Target, an AcrR family DNA-binding transcriptional regulator from Actinomycetes: MSAVKSRREQYSDATRAALIDAATKRFATDGFTATGLEDIATDIQATRGAVYHHFSNKKALFEAVLHELESESTKRVEAAYTAAADPWSGAIAALDAYLDFCLDPVYSRVAWREGPIALGWASWLALEQEHAYGVIETILRALVDRGLLGPVPLATTTRVIFSVIGAAGVGLAEADAAEQPRLRAEYGEVMLRMITGLRPG

Starting minibinder: SEAMAKFFEEKEEEANELLQQLVANRGGDPAKHKELSDKIKATLEEVAKEFKENGATLEQLEIFGFMYFFLNREIAKP

Modelled complex:
Amino acid sequence: MSAVKSRREQYSDATRAALIDAATKRFATDGFTATGLEDIATDIQATRGAVYHHFSNKKALFEAVLHELESESTKRVEAAYTAAADPWSGAIAALDAYLDFCLDPVYSRVAWREGPIALGWASWLALEQEHAYGVIETILRALVDRGLLGPVPLATTTRVIFSVIGAAGVGLAEADAAEQPRLRAEYGEVMLRMITGLRPG
Amino acid sequence: SEAMAKFFEEKEEEANELLQQLVANRGGDPAKHKELSDKIKATLEEVAKEFKENGATLEQLEIFGFMYFFLNREIAKP
Repeated sequence: MSAVKSRREQYSDATRAALIDAATKRFATDGFTATGLEDIATDIQATRGAVYHHFSNKKALFEAVLHELESESTKRVEAAYTAAADPWSGAIAALDAYLDFCLDPVYSRVAWREGPIALGWASWLALEQEHAYGVIETILRALVDRGLLGPVPLATTTRVIFSVIGAAGVGLAEADAAEQPRLRAEYGEVMLRMITGLRPG
Repeated sequence: SEAMAKFFEEKEEEANELLQQLVANRGGDPAKHKELSDKIKATLEEVAKEFKENGATLEQLEIFGFMYFFLNREIAKP
């Protein structure tokens, strides 16, 4: 393997990235069902053949879009956790970063409205869990190890917390722009109270 | 059981198809919205009944929970 990518590989990587970017905008604006691969190809001045070189179908392209958005969500959550002065403040900052990202209209539309339509329920949920479980479990383990939470069954608690933050994702994606600030604040308050309830006695 | 797994998989597919139709009818014929909504509610009720009578795995319950929230959200927005 070459230590440096060839010009053809660089071109192909750039085309793939451009397809994902254009698809993200289309899926967020028009939804999965209304978006065609030919429209996405036209958006970046590529042929239909170029699209099929990278993605076998629209579902595969949607999956790549969602992976990129969830990777960005994970990076923001991890950065907020790490930047905080201590693990407790870090957990609160991570929650806030997640809730703030749920207000992004692109992420909210794609992940919490279009996901099941595009991927089906089981595949969509598995993708969300793939990105979320590691982050949640890492934060919980750090809190328990430092005595900031009481001992909890880690795997079960991770699944419950995922379901709770997912409920916020669904709810915020539904909310009108006028309601979002209020609902975001309410979800943040409730979730803080819930996690505080897991503190030692 | 294998029978419950096949049942639930079929209902997942049915619910997703109805969801796609409901979304395609957004802002459209209110009679069609009601028809699709009634079918979705019936599908959800059928799954809930079978889970109560025959049990469900944790994974099935998780998927069903999100199905329930998503579909009821979409029904509420004619």

Every structure and outcome here is a computer prediction, with nothing measured in a lab.

Q: Leu58, in the binder's third helix, rests against the target's Arg159. What does Leu58Thr do?

A: The substitution is predicted to be tolerated. Threonine only grazes Arg159, suggesting that this contact contributes little. The starting design remains the template, the best design so far, on which each trial is built and against which it is judged.

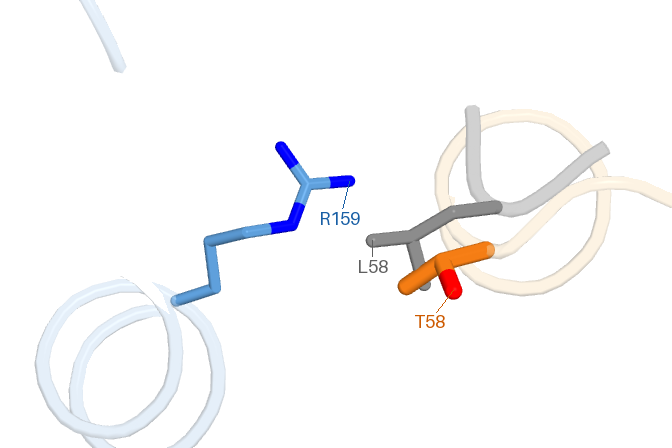
Leu58Thr beside the target's Arg159, with the old side chain gray, the new one orange and target residues blue. Dashes in these pictures mark polar contacts in a single prediction; the description keeps to bonds found in a majority of the models.

Q: In the same helix, Met67 touches the target's Trp121. How does Met67Gln fare?

A: Computed binding is about level, so the template stays. Glutamine still meets Trp121, although the binder shifts its position. A polar side chain of similar length can apparently stand in here.

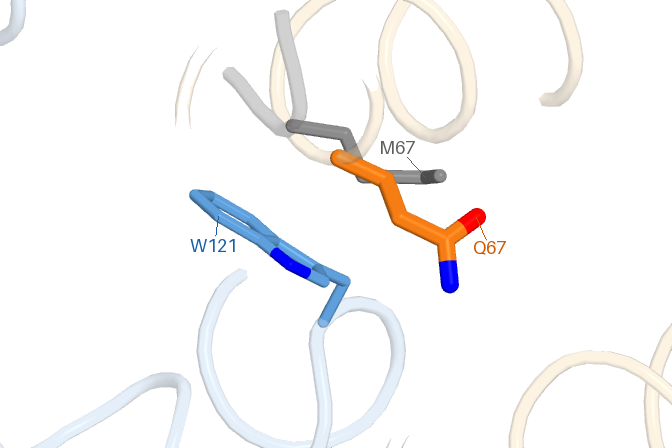
Met67Gln next to the target's Trp121.

Q: Asn16, in the binder's first helix, brushes target residues Pro116, Ile117, Gly120 and Trp121, while Ile63, in the third, contacts Trp121, Ala122 and Leu125. What about Asn16Asp with Ile63Glu?

A: Predicted affinity is essentially unchanged, and neither is kept. Asp16 skims Gly120 and Trp121, and Glu63 retains only Leu125. New contacts elsewhere, including a hydrogen bond from binder Glu62 to target Tyr133, may offset the losses.

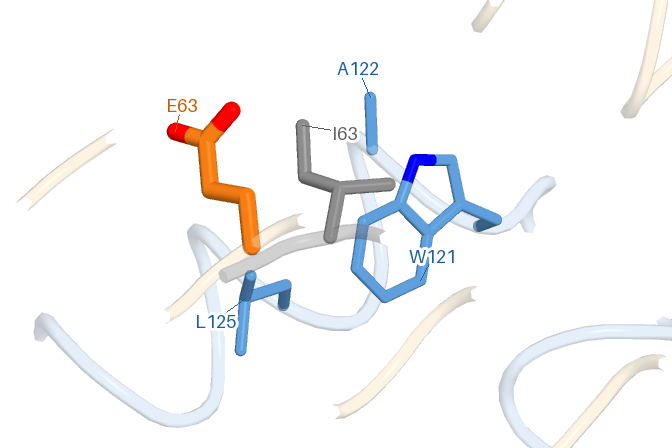
Ile63Glu with the target's Trp121, Ala122 and Leu125.

Q: The binder's Leu71, further along the third helix, also lies against target Trp121. What happens with Leu71Ser?

A: Computed binding holds steady, and the template is unchanged. Serine hardly reaches the tryptophan, so the leucine's contact seems dispensable in this design.

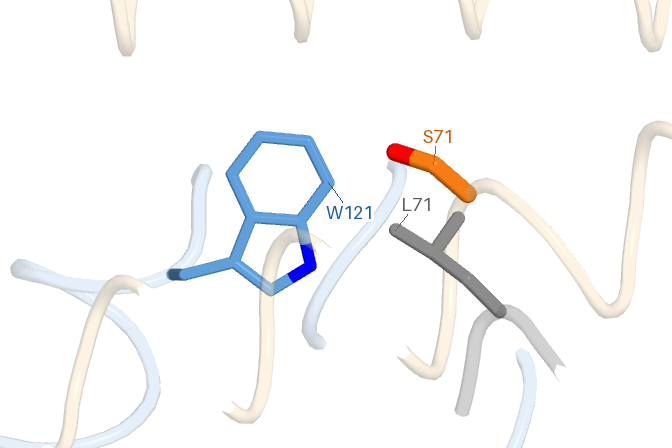
Leu71Ser beside the target's Trp121.

Q: Binder Gln20, in the first helix, touches target Ile117. Lys77, in the binder's tail, forms a salt bridge with target Glu174 and sits near the like-charged Arg113. What do Gln20Phe and Lys77Arg do together?

A: Predicted affinity is lower, and the pair is dropped. The binder cannot be placed reliably on the target, so there are no contacts to explain the decline or single out either substitution.

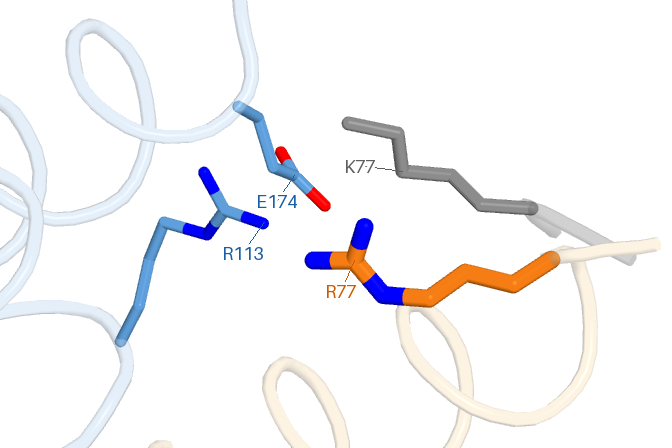
Lys77Arg with the target's Arg113 and Glu174.

Q: The binder's Asn16 makes only glancing contact with the target around Gly120. What comes of Asn16Gln, which lengthens the side chain by one carbon?

A: Computed binding goes up sharply, and this becomes the template. Gln16 hydrogen-bonds to the target backbone at Ile117 and Ala118 and settles against Gly120. The added length probably lets its amide reach backbone groups exposed where a target helix ends. Nearby, binder Glu12 gains hydrogen bonds to the backbone of target Trp121 and Ala122, and binder Ala15 now meets Trp121.

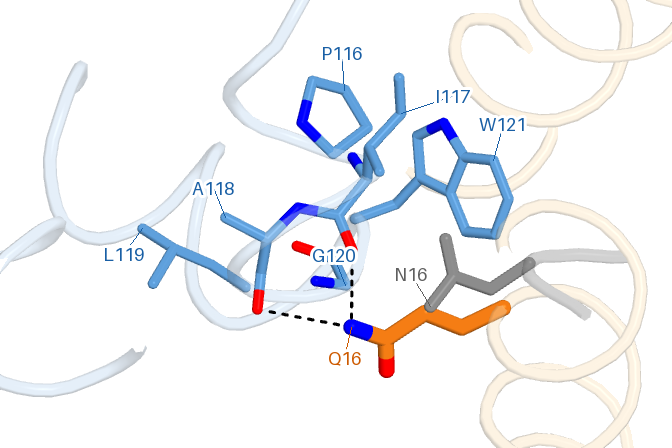
Asn16Gln along the target stretch from Pro116 to Trp121.

Q: With the binder's Ala15 now lying against target Trp121, what is the effect of Ala15Leu?

A: It is expected to hurt, so alanine stays. Leucine touches the same tryptophan and no other contact changes, which leaves the decline unexplained.

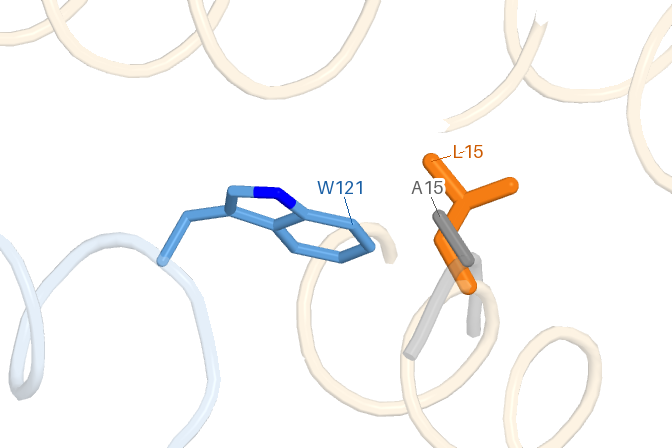
Ala15Leu next to the target's Trp121.

Q: In this template, binder Ile63 sits against the target's Trp121 and Ala122. How does Ile63Thr compare?

A: Computed binding goes down, and isoleucine is retained. Threonine keeps the same partners. It may cover them less fully, but glutamate was tolerated here in an earlier pair, so a simple need for a hydrophobic side chain is doubtful.

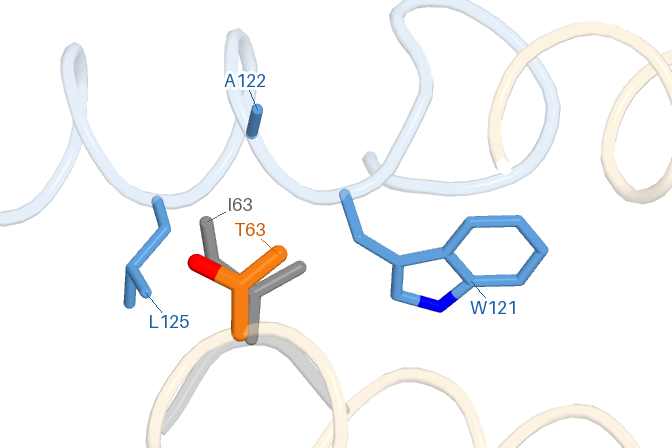
Ile63Thr among the target's Trp121, Ala122 and Leu125.

Q: The binder's Gln20 now hydrogen-bonds to the backbone of target Ile117. What does Gln20Asn do?

A: Predicted affinity is much lower, and the template stands. Asparagine has the same amide but loses the bond, probably for lack of reach. Binder Glu12 also loses its backbone bonds, and contacts gained elsewhere apparently fail to compensate.

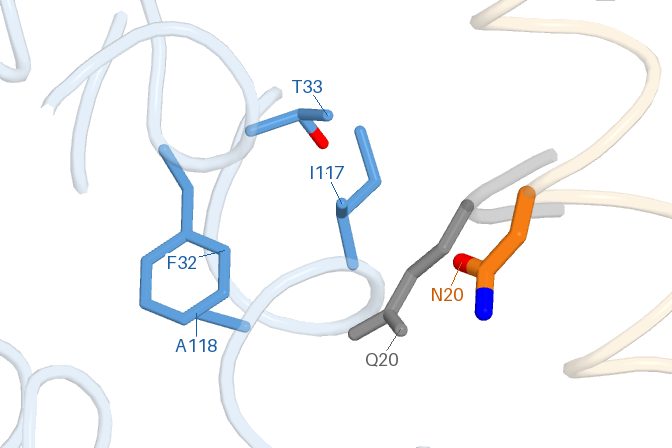
Gln20Asn with the target's Phe32, Thr33, Ile117 and Ala118.

Q: Glu12, in the binder's first helix, touches target Trp121 and Ala122 and hydrogen-bonds to their backbone. What about Glu12Val?

A: This substitution is predicted to be very damaging and is discarded. Valine still touches Trp121, but its hydrocarbon side chain cannot accept hydrogen bonds, the likely cause. Binder Gln16 also loses its bond to target Ala118.

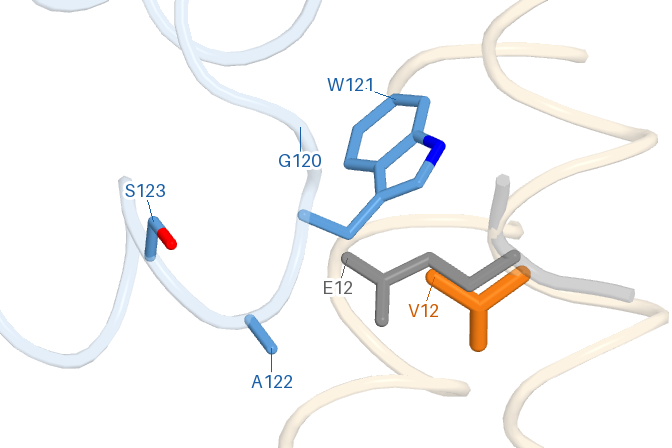
Glu12Val beside the target's Gly120, Trp121, Ala122 and Ser123.

Q: Starting again from binder Glu12, bonded to the backbone of target Trp121 and Ala122, how does Glu12Asp fare?

A: Predicted affinity is higher, and Asp12 joins the template. Aspartate preserves the backbone bonds and still rests on Trp121. Its shorter, less flexible side chain may hold the carboxylate in place with less loss of freedom on binding.

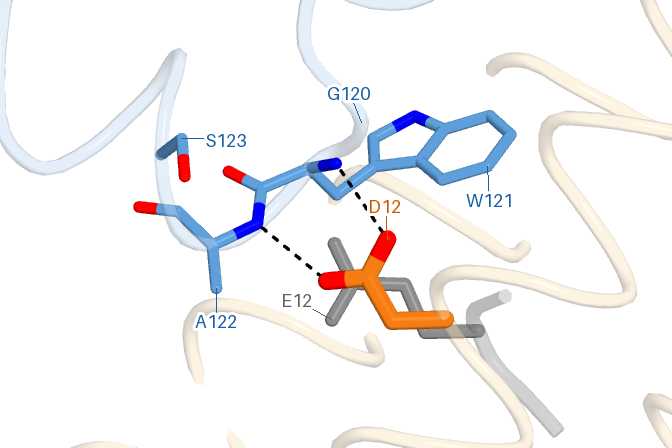
Glu12Asp beside the target's Gly120, Trp121, Ala122 and Ser123.

Q: Binder Gln20 bonds to target Ile117 and touches Thr33, while Phe66, in the binder's third helix, lies against target Trp124 and Leu125. What follows from Gln20Thr with Phe66Val?

A: Computed binding goes down steeply, so neither is kept. Thr20 makes no lasting contact, and Val66 touches Trp121 and Trp124 but leaves Leu125. The missing hydrogen bond, the missing aromatic ring or both could be responsible.

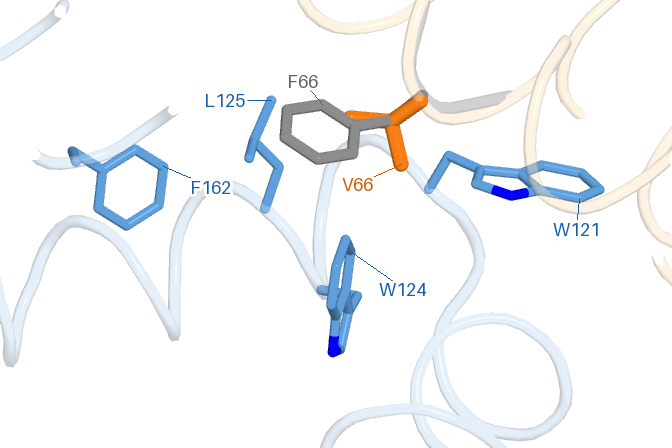
Phe66Val with the target's Trp121, Trp124, Leu125 and Phe162.

Q: The binder's Gln16 bonds to the backbone of target Ile117 and Ala118 and touches Gly120. What happens with Gln16Met?

A: It is expected to hurt badly, and glutamine stays. Methionine lies against target Leu119 and Gly120 without forming those bonds. Taken with the shorter asparagine and aspartate, this suggests that the position needs both reach and a hydrogen-bonding tip.

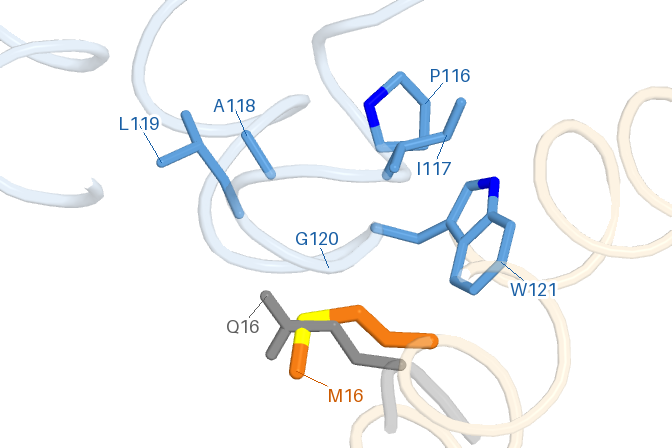
Gln16Met along the target stretch from Pro116 to Trp121.

Q: Leu19, in the binder's first helix, nestles against the target's Ile117 and Trp121. What does Leu19Glu do?

A: Predicted affinity is far lower, so leucine remains. Glutamate has the same neighbors, but they are hydrophobic. Its charge probably gives up favorable contact with water and finds no partner in return.

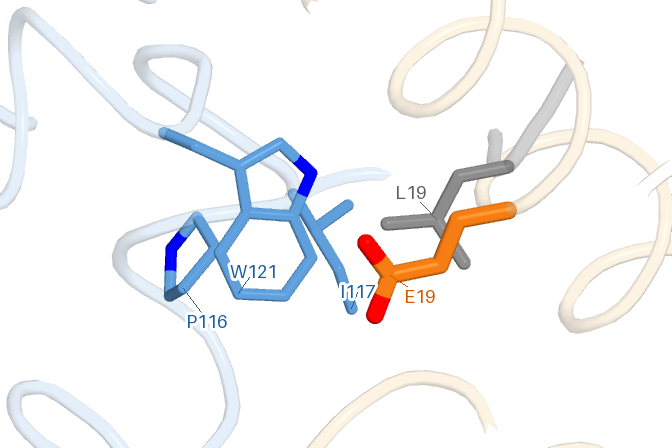
Leu19Glu with the target's Pro116, Ile117 and Trp121.

Q: Binder Ala15 touches target Trp121, and binder Phe66 meets Trp124 and Leu125. How do Ala15Leu and Phe66Pro fare together?

A: The pair is predicted to be highly damaging and is set aside. Leu15 has no stable contact, Pro66 touches only Trp121, and binder Gln16 loses its bond to target Ile117. Proline removes the aromatic ring and may distort the helix, though this trial cannot isolate its share.

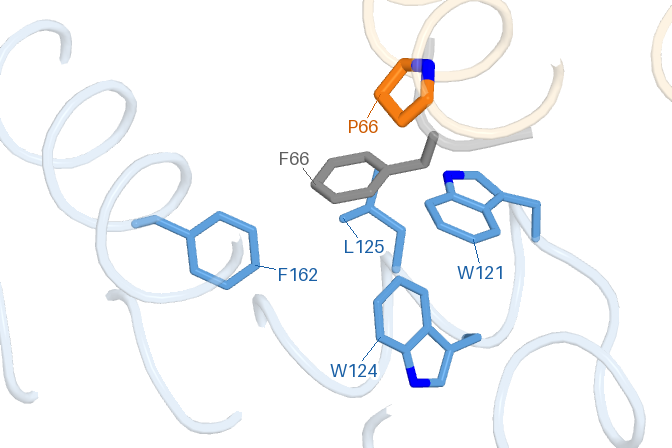
Phe66Pro with the target's Trp121, Trp124, Leu125 and Phe162.

Q: Binder Ala15 still rests on target Trp121, while Phe69, in the binder's third helix, has no consistent target contact. What about Ala15Leu with Phe69Asn?

A: Together they are expected to help, and both enter the template. Leu15 lies against Trp121, and Asn69 makes no lasting contact, so the contacts do not explain the gain. Ala15Leu alone was predicted to hurt, but that was before Asp12 arrived, so neither substitution can take sole credit.

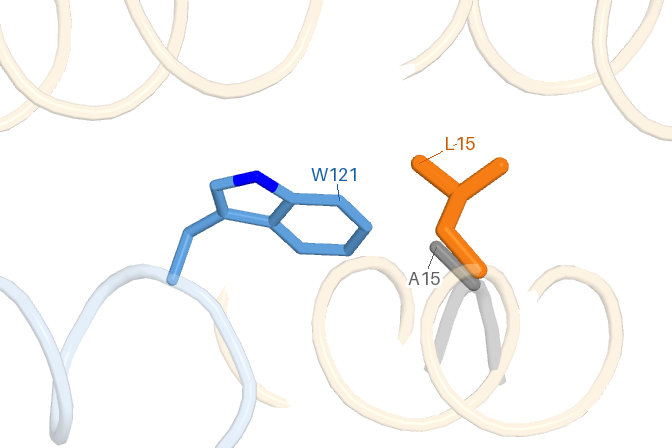
Ala15Leu beside the target's Trp121.

Q: The binder's Leu15 contacts target Trp121, and its Gln20 bonds to the backbone of target Ile117. What do Leu15Gln and Gln20His do?

A: Computed binding goes down a long way, and the template is unchanged. His20 keeps the backbone bond and presses against Ile117, while binder Val23 loses touch with that residue. Gln15 only brushes Trp121. Poorer hydrophobic contact at either spot could account for the result.

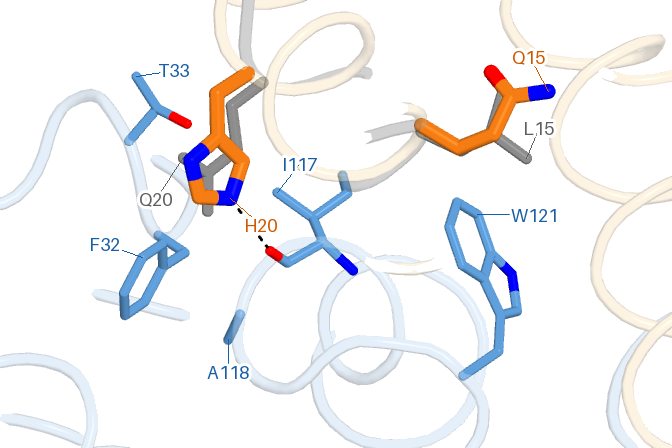
Gln20His and Leu15Gln with the target's Phe32, Thr33, Ile117, Ala118 and Trp121.

Q: Binder Leu15 and Ile63 both touch target Trp121, with Ile63 also reaching Ala122 and Leu125. What comes of Leu15Ile with Ile63Met?

A: Predicted affinity is much lower, and both are dropped. Ile15 no longer holds a target contact, and Met63 keeps Trp121 and Ala122 but loses Leu125, as does binder Phe66. Both substitutions stay hydrophobic, so side-chain shape probably matters at one or both positions.

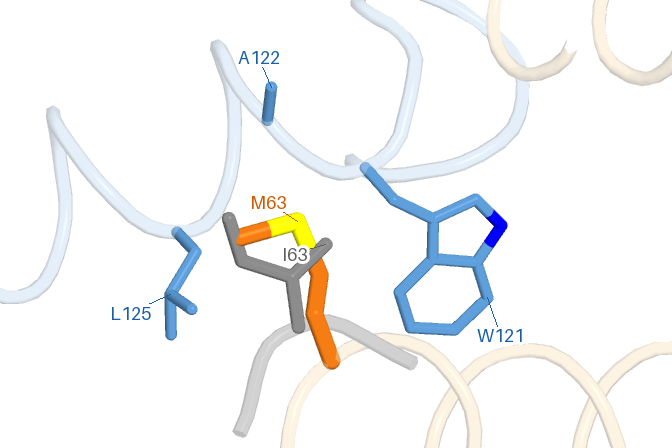
Ile63Met among the target's Trp121, Ala122 and Leu125.

The best design overall carries Glu12Asp, Ala15Leu, Asn16Gln and Phe69Asn. Its predicted affinity is far higher than that of the starting design, and its interface is modelled with confidence.

Final sequence: SEAMAKFFEEKDEELQELLQQLVANRGGDPAKHKELSDKIKATLEEVAKEFKENGATLEQLEIFGFMYNFLNREIAKP

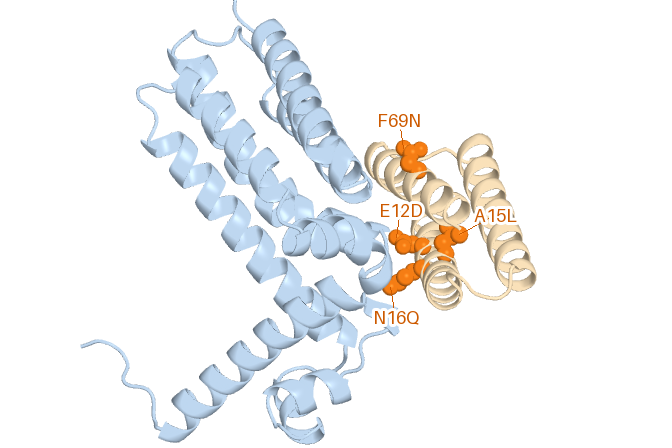
The whole final complex, with the target pale blue, the binder pale orange and side chains that differ from the start as orange spheres.

The predictions favor a binder whose first helix hydrogen-bonds to the target backbone between Ile117 and Ala122. Length matters alongside chemistry: binder position 12 does best with the short carboxylate of aspartate, while positions 16 and 20 favor glutamine over the shorter asparagine.

Around these bonds, the favored design covers the target's Ile117, Trp121, Trp124 and Leu125 with hydrophobic side chains, notably Leu19, Ile63 and Phe66, although Phe66 was only changed in pairs. Leu15 is favored only in the company of Asp12 and Asn69. The binder's Phe70 adds aromatic contact, and its Glu62 and Lys77 form salt bridges with target Arg159 and Glu174, but none was tested alone. Binder positions 58, 67 and 71 accept polar replacements, at least in the starting design.

The predictions argue against removing or shortening the amides at positions 16 and 20, losing the carboxylate at 12, placing an acid at 19, shrinking Ile63 to threonine and, less certainly, trading the ring at 66 for valine or proline.